# Reading a minibinder interface, one mutant at a time

A phenylalanine projects from a helix of the target, an EthD domain-containing protein from Sordariomycetes, into the site covered by an 89-residue minibinder. Further along the site lie a proline, several alanines and a group of charged side chains.

Target sequence: MTYSVLIFTYRKPGTTPEQFRAHYESSHVPLIKEIVGKHFPLSHTRRYIHRTVGKAEGTERNAKSPASVLMGTQADFEYDALAELTFPDVGAFQTFFSIAQQPKNAARIAADEEKFLDRSKTSAVIVGETLVATK

Starting binder sequence: SRFEELERRLEGLYEEAEELEAREDLSPEEGAREAKKIIKRVQAFAKEAGLDEYLINADVDLTPEELVLYLRYFSGNFRFLLVVLEQER

Modelled complex:
């Protein structure tokens, strides 16, 4: 059974959703891949909340960049991206994480995160089960 | 709880690193020497918390700025690290 985690990230104050996406794709993910090498997850999926230019109520952070909400409120979608990292097992994830935690590696990762993330808002959770229904 | 106590102690080490980074009276060599003292305490803390020493290499040389970045990352992931390592055992 695979081991997956979800990571919710928020753009750095003063940056745009486009700047956040561009940095995540062009700098951060390549940096992680460089640092961990063959221990990179089986997949590292980023899903970006669709936002437009406009005015929104119910959110201070996204007052000028409303989410395209189908159900719920702007407050429900204050994060900018949901990432899912999937590993073959918990041991593979632990190896990946321990490499990222080495002091020089961690300092590089943290320095990059401070360019595009609001680290105070980052959250992560372990996925219990992944079940798929197909047509 | 045990996690909350450990988190508070780690926050104290982080605050010491921030104070070191803010000092303007140290040479680069003196700053690195002071940073290594804090790294050794982080390693001792990690060992007490049940983390293996291989996660924190005391031989690493960090500037005060790098130390703050490292501890911000480590403290933000501390609970995550403990949960993940406990699952291995």
């Amino acid at each position: 059974m695979t081991y997956s985690v979800l990571i919710f990230t928020y753009r750095k104050p003063g940056t745009t959703p486009e700047q956040f996406r561009a940095h995540y794709e062009s700098s951060h993910v390549p940096l992680i891949k460089e640092i961990v090498g063959k221990h990179f997850p089986l997949s590292h999926t980023r899903r970006y909340i669709h936002r437009t230019v406009g005015k929104a109520e119910g959110t201070e952070r996204n007052a000028k960049s409303p989410a395209s909400v189908l159900m719920g409120t702007q407050a429900d979608f204050e994060y900018d991206a949901l990432a899912e990292l999937t590993f073959p097992d918990v041991g593979a994830f632990q190896t990946f994480f321990s490499i990222a935690q080495q002091p020089k590696n961690a300092a590089r990762i943290a320095a990059d995160e401070e360019k595009f993330l609001d680290r105070s808002k980052t959250s992560a959770v372990i996925v219990g089960e992944t079940l798929v229904a197909t047509k | 709880s045990r996690f909350e106590e450990l988190e508070r102690r780690l926050e104290g080490l982080y605050e010491e690193a921030e104070e070191l980074e803010a000092r303007e009276d140290l040479s680069p060599e003196e700053g690195a020497r002071e940073a290594k003292k804090i790294i050794k305490r982080v390693q001792a803390f990690a060992k007490e918390a049940g983390l293996d020493e291989y996660l924190i290499n005391a031989d690493v040389d960090l500037t005060p700025e790098e130390l703050v970045l490292y501890l911000r990352y480590f403290s933000g992931n501390f609970r995550f690290l403990l949960v993940v390592l406990e699952q291995e055992r």

That phenylalanine is the target's Phe97, and it meets Asn77, Phe80 and Leu81 on the binder's third helix. The target's proline, Pro103, meets Tyr70 of the same binder helix, along with Val60 and Leu62 of the preceding loop.

All structures here, and all verdicts on whether binding rises, falls or holds, are computed rather than measured. Each mutant is made from, and compared with, the baseline, meaning the best design so far. Mutations are always in the binder.

## Tyrosine 70 to phenylalanine

Taken on its own, tyrosine 70 to phenylalanine is predicted to favor binding greatly. The tyrosine touches the target's Pro103 and Ala106, while phenylalanine keeps only Pro103. Nearby, binder Tyr73 gains contact with target Ala110. The mutation removes just a hydroxyl, so a reasonable inference is that this nonpolar patch prefers a ring with no polar group to bury. This mutant becomes the baseline.

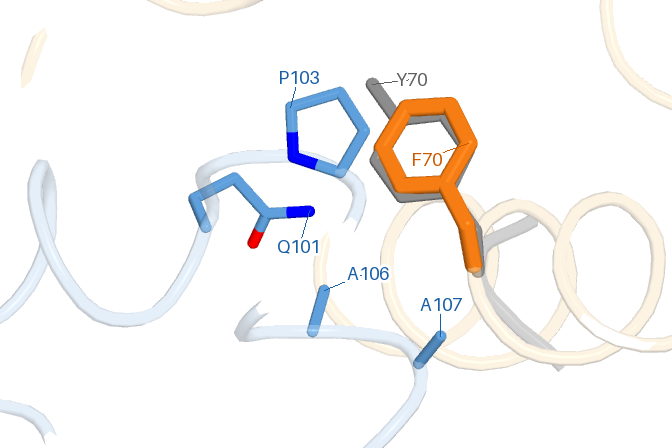
Tyrosine 70 to phenylalanine near target Pro103 and Ala106, with the old side chain gray, the new one orange and target residues blue. Throughout, dashed lines are the polar contacts of just the one model drawn; some don't hold up in repeat predictions, and the text doesn't count them.

## Phenylalanine 70 to tyrosine, phenylalanine 74 to methionine

For binding to the target, phenylalanine 70 to tyrosine with phenylalanine 74 to methionine is predicted to be very harmful. Tyrosine regains target Ala106, and binder position 74 only grazes target Gln101 with either side chain. Undoing the previous gain could explain the drop, so the methionine's own effect remains unknown.

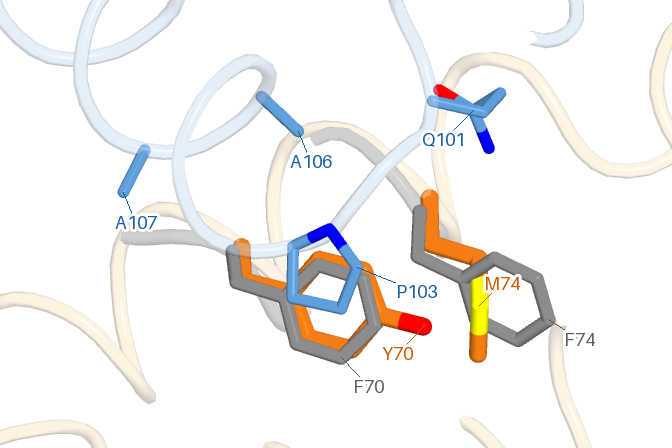
Phenylalanine 70 to tyrosine and phenylalanine 74 to methionine, beside target Gln101, Pro103 and Ala106.

## Asparagine 77 to serine

Note that asparagine 77 to serine is expected to weaken the complex severely. Both side chains, midway along the third helix, touch the target's Phe97, but only asparagine hydrogen-bonds to its Arg119. Serine may be too short to fill this space or reach a polar partner. The baseline keeps asparagine.

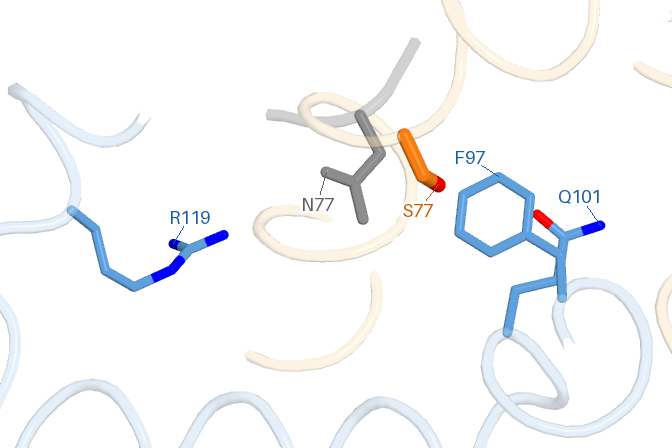
Asparagine 77 to serine, with target Phe97, Gln101 and Arg119.

## Tyrosine 73 to arginine

Tyrosine 73 to arginine is computed to be unfavorable for binding. The ring lies across the target's Gln101, Ala106, Ile109, Ala110 and Glu113. Arginine keeps the nonpolar neighbors, hydrogen-bonds to Gln101 and forms a salt bridge with Glu113, but it also brings positive charge near target Arg119. That repulsion and the loss of a broad ring plausibly outweigh the new bonds.

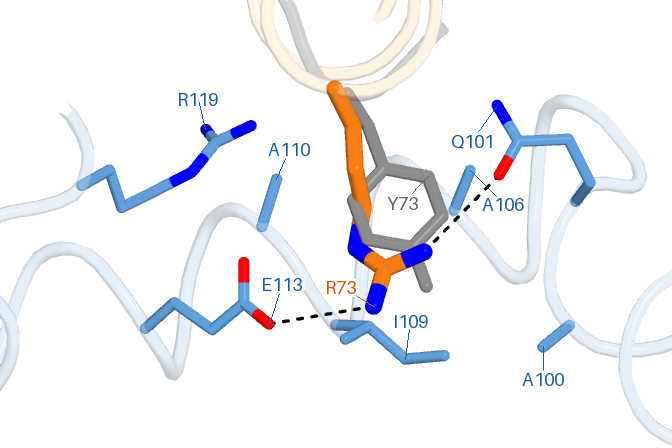
Tyrosine 73 to arginine among target Gln101, Ile109, Glu113 and Arg119.

## Valine 60 to alanine, phenylalanine 80 to tyrosine

Taken together, valine 60 to alanine and phenylalanine 80 to tyrosine appear to disfavor modelled binding. In the loop, alanine retains target Pro103 but loses Lys104. On the helix, tyrosine retains target Phe93 and Phe97 and adds Ile126. Either reduced loop contact or a hydroxyl in nonpolar surroundings could be responsible.

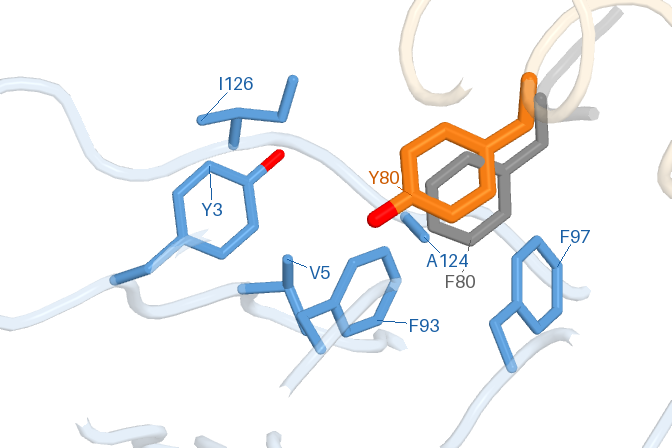
Phenylalanine 80 to tyrosine, with target Phe93, Phe97 and Ile126.

## Leucine 85 to alanine, glutamate 88 to alanine

For binding to the target, leucine 85 to alanine with glutamate 88 to alanine is predicted to be beneficial. Near the helix's end, leucine rests against target Gln94 and Phe97, and glutamate has no stable partner. The alanines hardly reach the target, yet binder Phe80 gains target Val5, and binder Val84 trades a backbone hydrogen bond to target Gln94 for packing against it. Smaller side chains may let the helix settle better. Both mutations enter the baseline, with neither separately credited.

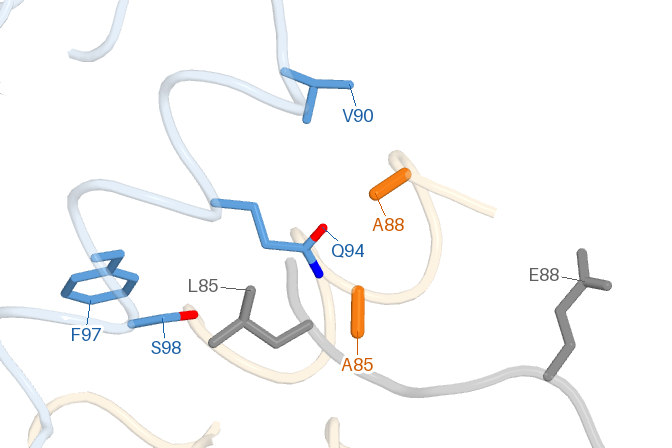
Leucine 85 and glutamate 88 to alanine, near target Val90, Gln94 and Phe97.

## Leucine 62 to valine, tyrosine 73 to isoleucine

Leucine 62 to valine with tyrosine 73 to isoleucine is expected to weaken the complex drastically. In the baseline, leucine covers target Pro103 and Lys104, and tyrosine reaches from target Gln101 to Glu113. The mutant cannot be placed reliably on the target, so its contacts are unknown. Shrinking both side chains may remove too much support.

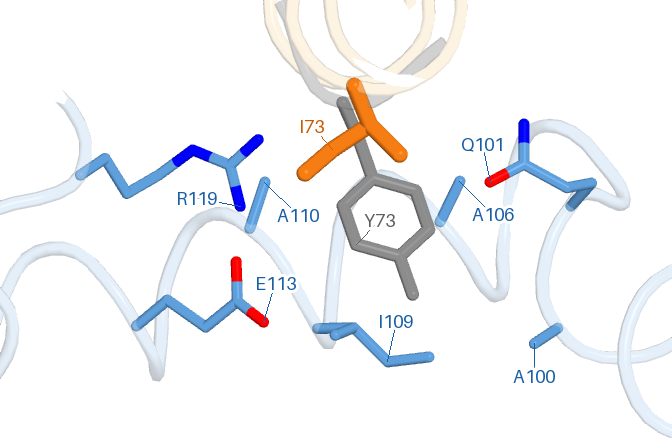
Tyrosine 73 to isoleucine, with target Gln101, Ala106, Ile109 and Glu113.

## Valine 84 to tyrosine

Valine 84 to tyrosine is unfavorable for predicted binding. Valine fits against the target's Phe93 and Gln94. Tyrosine makes hydrogen bonds to target Gln94 and the backbone of Val90, but leaves Phe93, and binder Phe80 loses target Val5. A compact nonpolar fit seems worth more here than added hydrogen bonds.

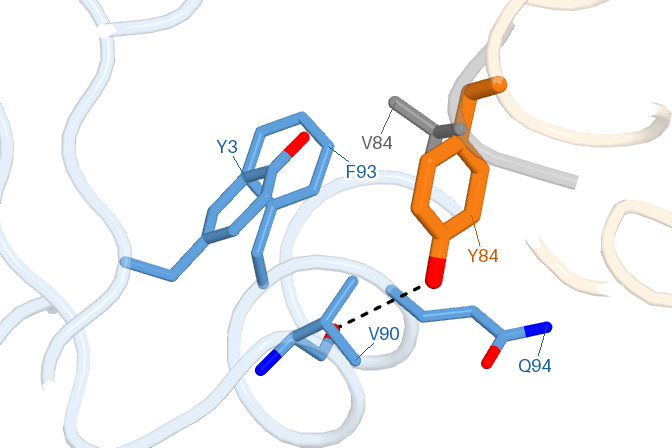
Valine 84 to tyrosine beside target Val90, Phe93 and Gln94.

## Glutamine 87 to valine

On its own, glutamine 87 to valine is predicted to disfavor binding. From the end of the helix, glutamine hydrogen-bonds to the target's Tyr3. Valine, shorter and nonpolar, merely brushes target Val90 and Gln94. The missing hydrogen bond is a likely cause, and the baseline keeps glutamine.

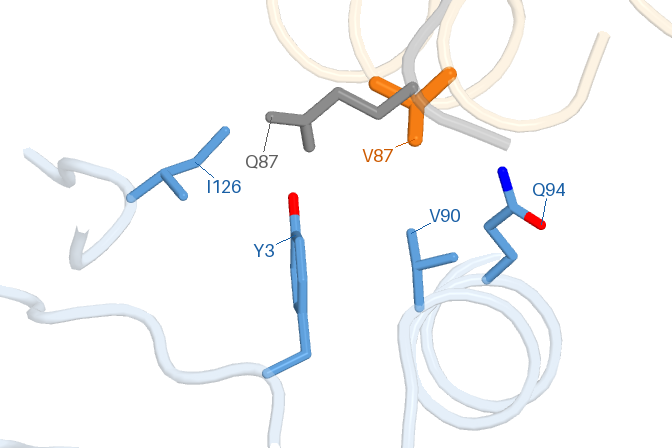
Glutamine 87 to valine, with target Tyr3, Val90 and Gln94.

## Asparagine 77 to tryptophan

For binding to the target, asparagine 77 to tryptophan is computed to be of little consequence. In this baseline, asparagine's only steady contact is target Phe97. Tryptophan keeps it and adds target Ile7 and Ala124, while binder Arg72 comes near the like charge of target Arg119. These effects may cancel. The position seems to tolerate growth better than shrinkage, but the mutation is not kept.

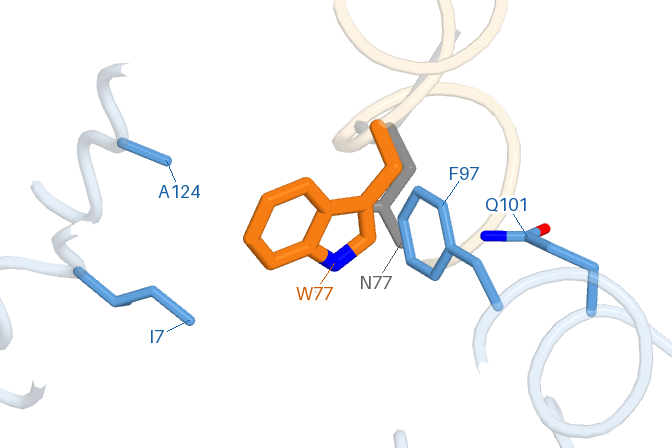
Asparagine 77 to tryptophan among target Ile7, Phe97 and Ala124.

## Phenylalanine 70 to arginine

Note that phenylalanine 70 to arginine is expected to weaken the complex greatly. The ring that rests on target Pro103 is gone, and no trustworthy bound arrangement emerges. Alongside the tyrosine result, this suggests that the patch accommodates polar or charged groups poorly.

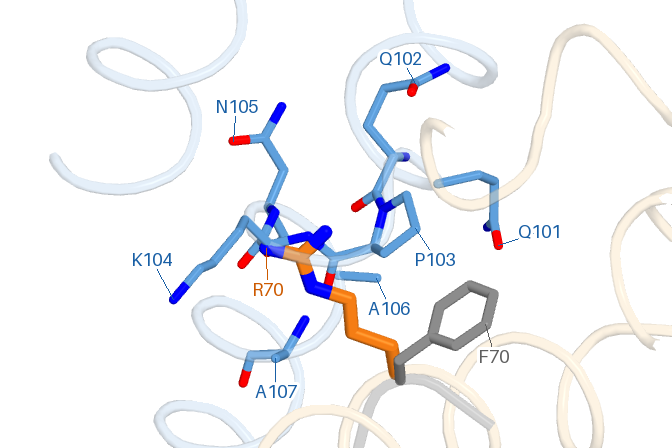
Phenylalanine 70 to arginine, overlaid on the baseline's pose near target Pro103, Ala106 and Ala107.

## Leucine 62 to glutamine

Leucine 62 to glutamine is predicted to be unfavorable for binding. Glutamine preserves the loop's contacts with target Pro103 and Lys104 and adds a hydrogen bond to the proline's backbone, while binder Glu66 stops lying against that lysine. The new bond may not repay the cost of taking an amide out of water.

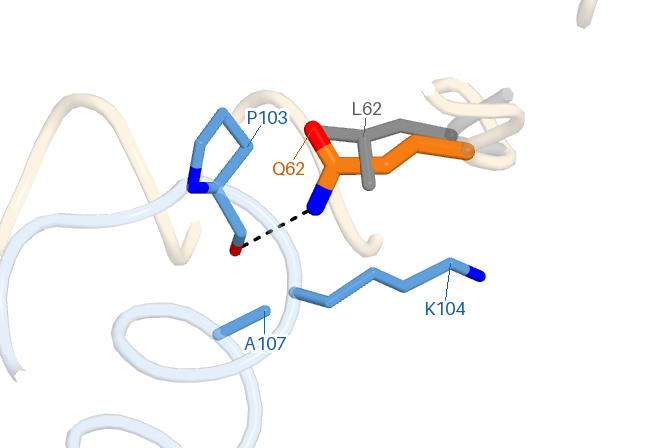
Leucine 62 to glutamine beside target Pro103 and Lys104.

## Valine 83 to tryptophan, alanine 85 to threonine

Taken as a pair, valine 83 to tryptophan and alanine 85 to threonine appear to disfavor computed binding. Tryptophan leans on target Ile126, which valine scarcely reaches, and threonine, like alanine, only skims target Gln94. Binder Gln87 loses its hydrogen bond to target Tyr3. That loss may matter, though it cannot be assigned to either mutation.

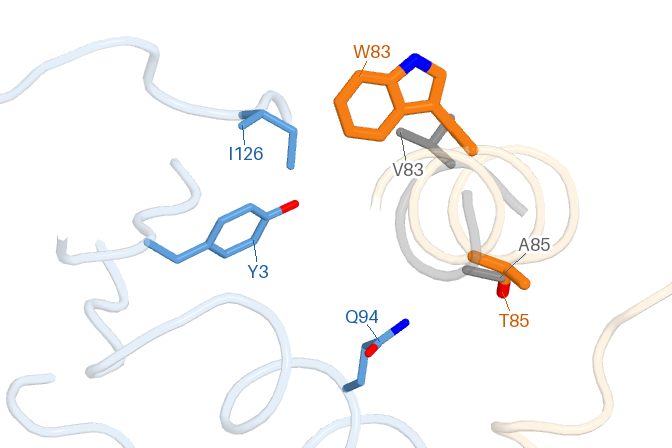
Valine 83 to tryptophan and alanine 85 to threonine, with target Tyr3, Gln94 and Ile126.

## Leucine 55 to asparagine

For binding to the target, leucine 55 to asparagine is predicted to be beneficial. This loop position gives up contact with target Ser98 and Gln101 but keeps its backbone hydrogen bond to Gln102. Its binder neighbor Tyr54 gains target Gln94 and Phe97, plus a backbone hydrogen bond to Ser98. The benefit is probably indirect, through a loop that seats Tyr54 better. This mutant becomes the baseline.

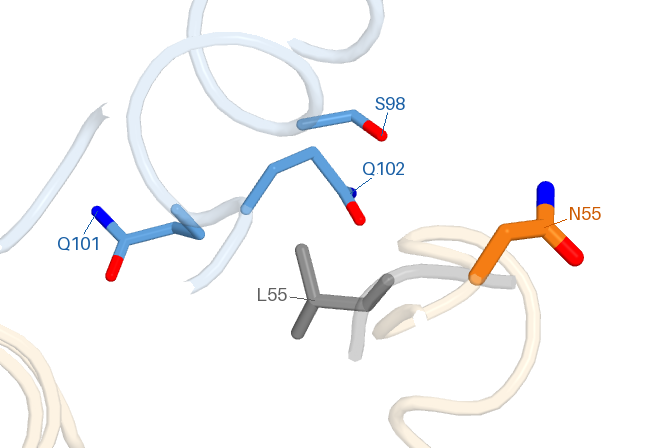
Leucine 55 to asparagine near target Ser98, Gln101 and Gln102.

## Arginine 72 to glutamine, leucine 81 to serine

Arginine 72 to glutamine with leucine 81 to serine is expected to leave the complex about as strong as before. Position 72 exchanges a salt bridge with target Glu114 for a hydrogen bond to target Arg119. Position 81 exchanges packing against target Phe97 and Gln101 for a hydrogen bond to the latter. The effects could be small or could offset each other, and neither mutation is kept.

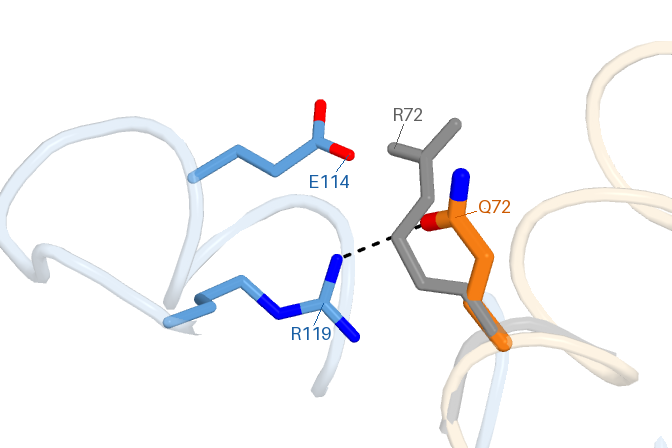
Arginine 72 to glutamine, with target Glu114 and Arg119.

## Leucine 62 to phenylalanine

Leucine 62 to phenylalanine is unfavorable for modelled binding. The ring touches target Pro103 and Lys104, as leucine does. Binder Glu66 loses target Ala107, while binder Phe70 gains target Ala106. These contacts do not clearly explain the decline, but with the glutamine result it suggests that both shape and nonpolar character count here.

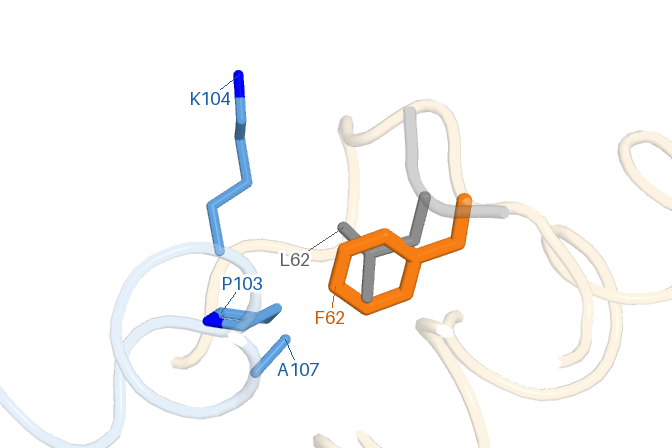
Leucine 62 to phenylalanine beside target Pro103, Lys104 and Ala107.

## Glutamate 66 to asparagine

Taken on its own, glutamate 66 to asparagine is predicted to be binding-neutral. Asparagine, early in the third helix, keeps target Ala107 but loses the salt bridge and packing with target Lys104. Salt bridges open to water often contribute little, which may be the case here. The baseline keeps glutamate.

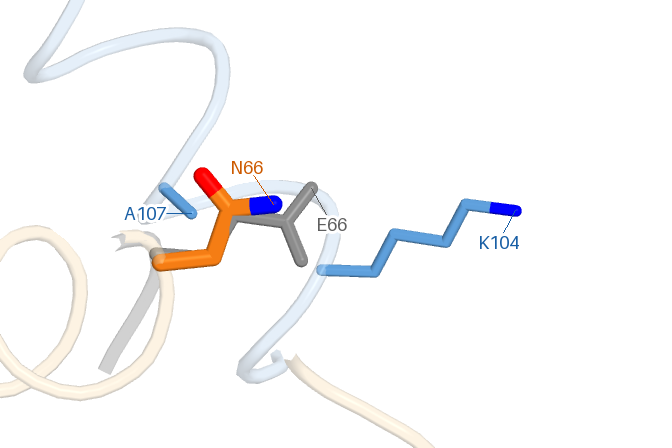
Glutamate 66 to asparagine, with target Lys104 and Ala107.

## Leucine 62 to glutamine, leucine 81 to tyrosine

For binding to the target, leucine 62 to glutamine with leucine 81 to tyrosine is computed to be very harmful. Glutamine again bonds to the backbone of target Pro103, this time losing Lys104. Tyrosine keeps leucine's contacts and adds a hydrogen bond to target Gln101, while binder Tyr73 loses target Ala110 and Glu113. The glutamine is a setback alone in an earlier baseline, so the tyrosine's share is uncertain.

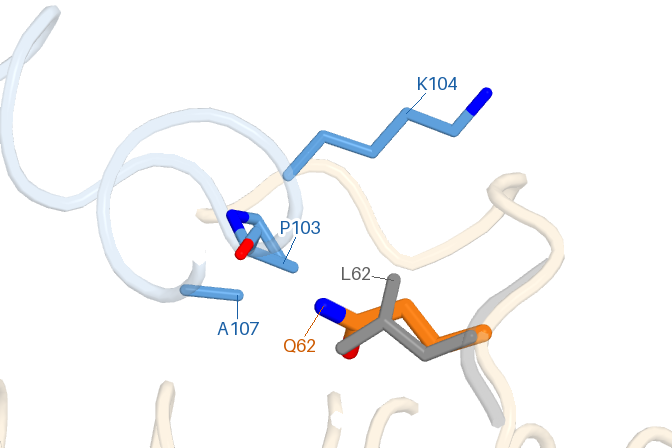
Leucine 62 to glutamine near target Pro103, Lys104 and Ala107.

## Glutamate 53 to aspartate, leucine 81 to histidine

Note that glutamate 53 to aspartate with leucine 81 to histidine is expected to weaken the complex. Either acid in the loop makes only glancing contact with the target. Histidine retains target Phe97 and Gln101 and hydrogen-bonds to the latter, but binder Tyr54 loses target Phe97 and its backbone bond to Ser98. Either mutation might be unsettling the loop.

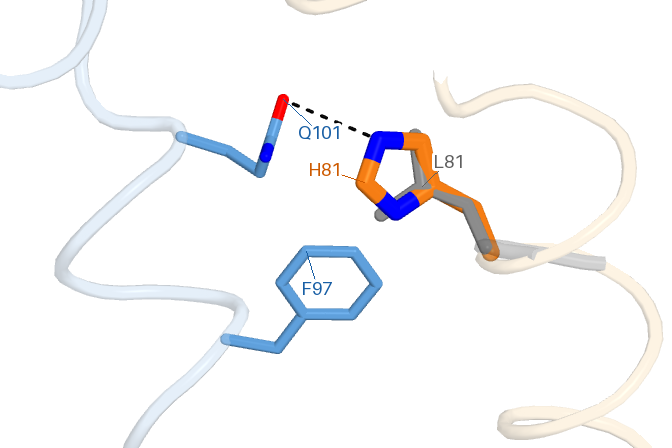
Leucine 81 to histidine, with target Phe97 and Gln101.

## The resulting design

The best design combines leucine 55 to asparagine, tyrosine 70 to phenylalanine, leucine 85 to alanine and glutamate 88 to alanine. It is predicted to bind far better than the start, and its interface is modelled with confidence.

Final binder sequence: SRFEELERRLEGLYEEAEELEAREDLSPEEGAREAKKIIKRVQAFAKEAGLDEYNINADVDLTPEELVLFLRYFSGNFRFLLVVAEQAR

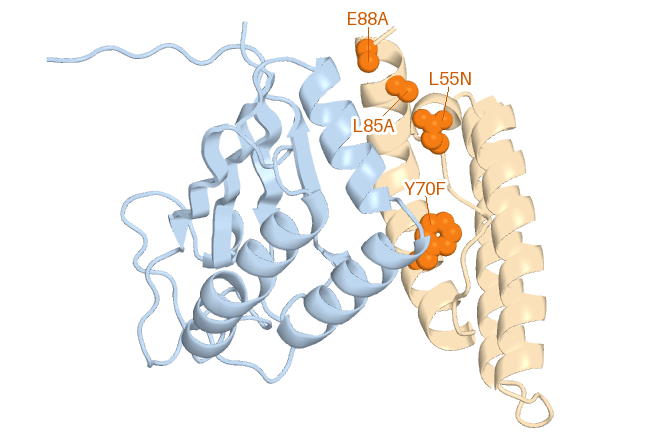
The whole final complex, with the target pale blue, the binder pale orange and side chains that differ from the start as orange spheres.

## What this target wants from a binder

The predictions favor nonpolar cover for the target's Pro103, supplied by phenylalanine at binder position 70 and leucine at 62. Beside them, they favor the broad ring of binder Tyr73 across target Ala106, Ile109 and Ala110. Binder Phe80, Leu81 and a compact Val84 cover the target's Phe93 and Phe97 patch, where binder position 77 accepts asparagine or tryptophan.

At the edges, the predictions favor binder Gln87 bonding to target Tyr3, alanines at binder positions 85 and 88 as a pair, and Asn55 in a binder loop that lays Tyr54 against the target and makes backbone hydrogen bonds to target Ser98 and Gln102. The salt bridge from binder Glu66 appears dispensable, as, less certainly, does that from Arg72.

In the binder, the predictions argue against tyrosine or arginine at 70, glutamine or phenylalanine at 62, arginine at 73, serine at 77, tyrosine at 84 and valine at 87. Across this site, they generally favor keeping a well-fitted nonpolar contact over trading it for a new hydrogen bond.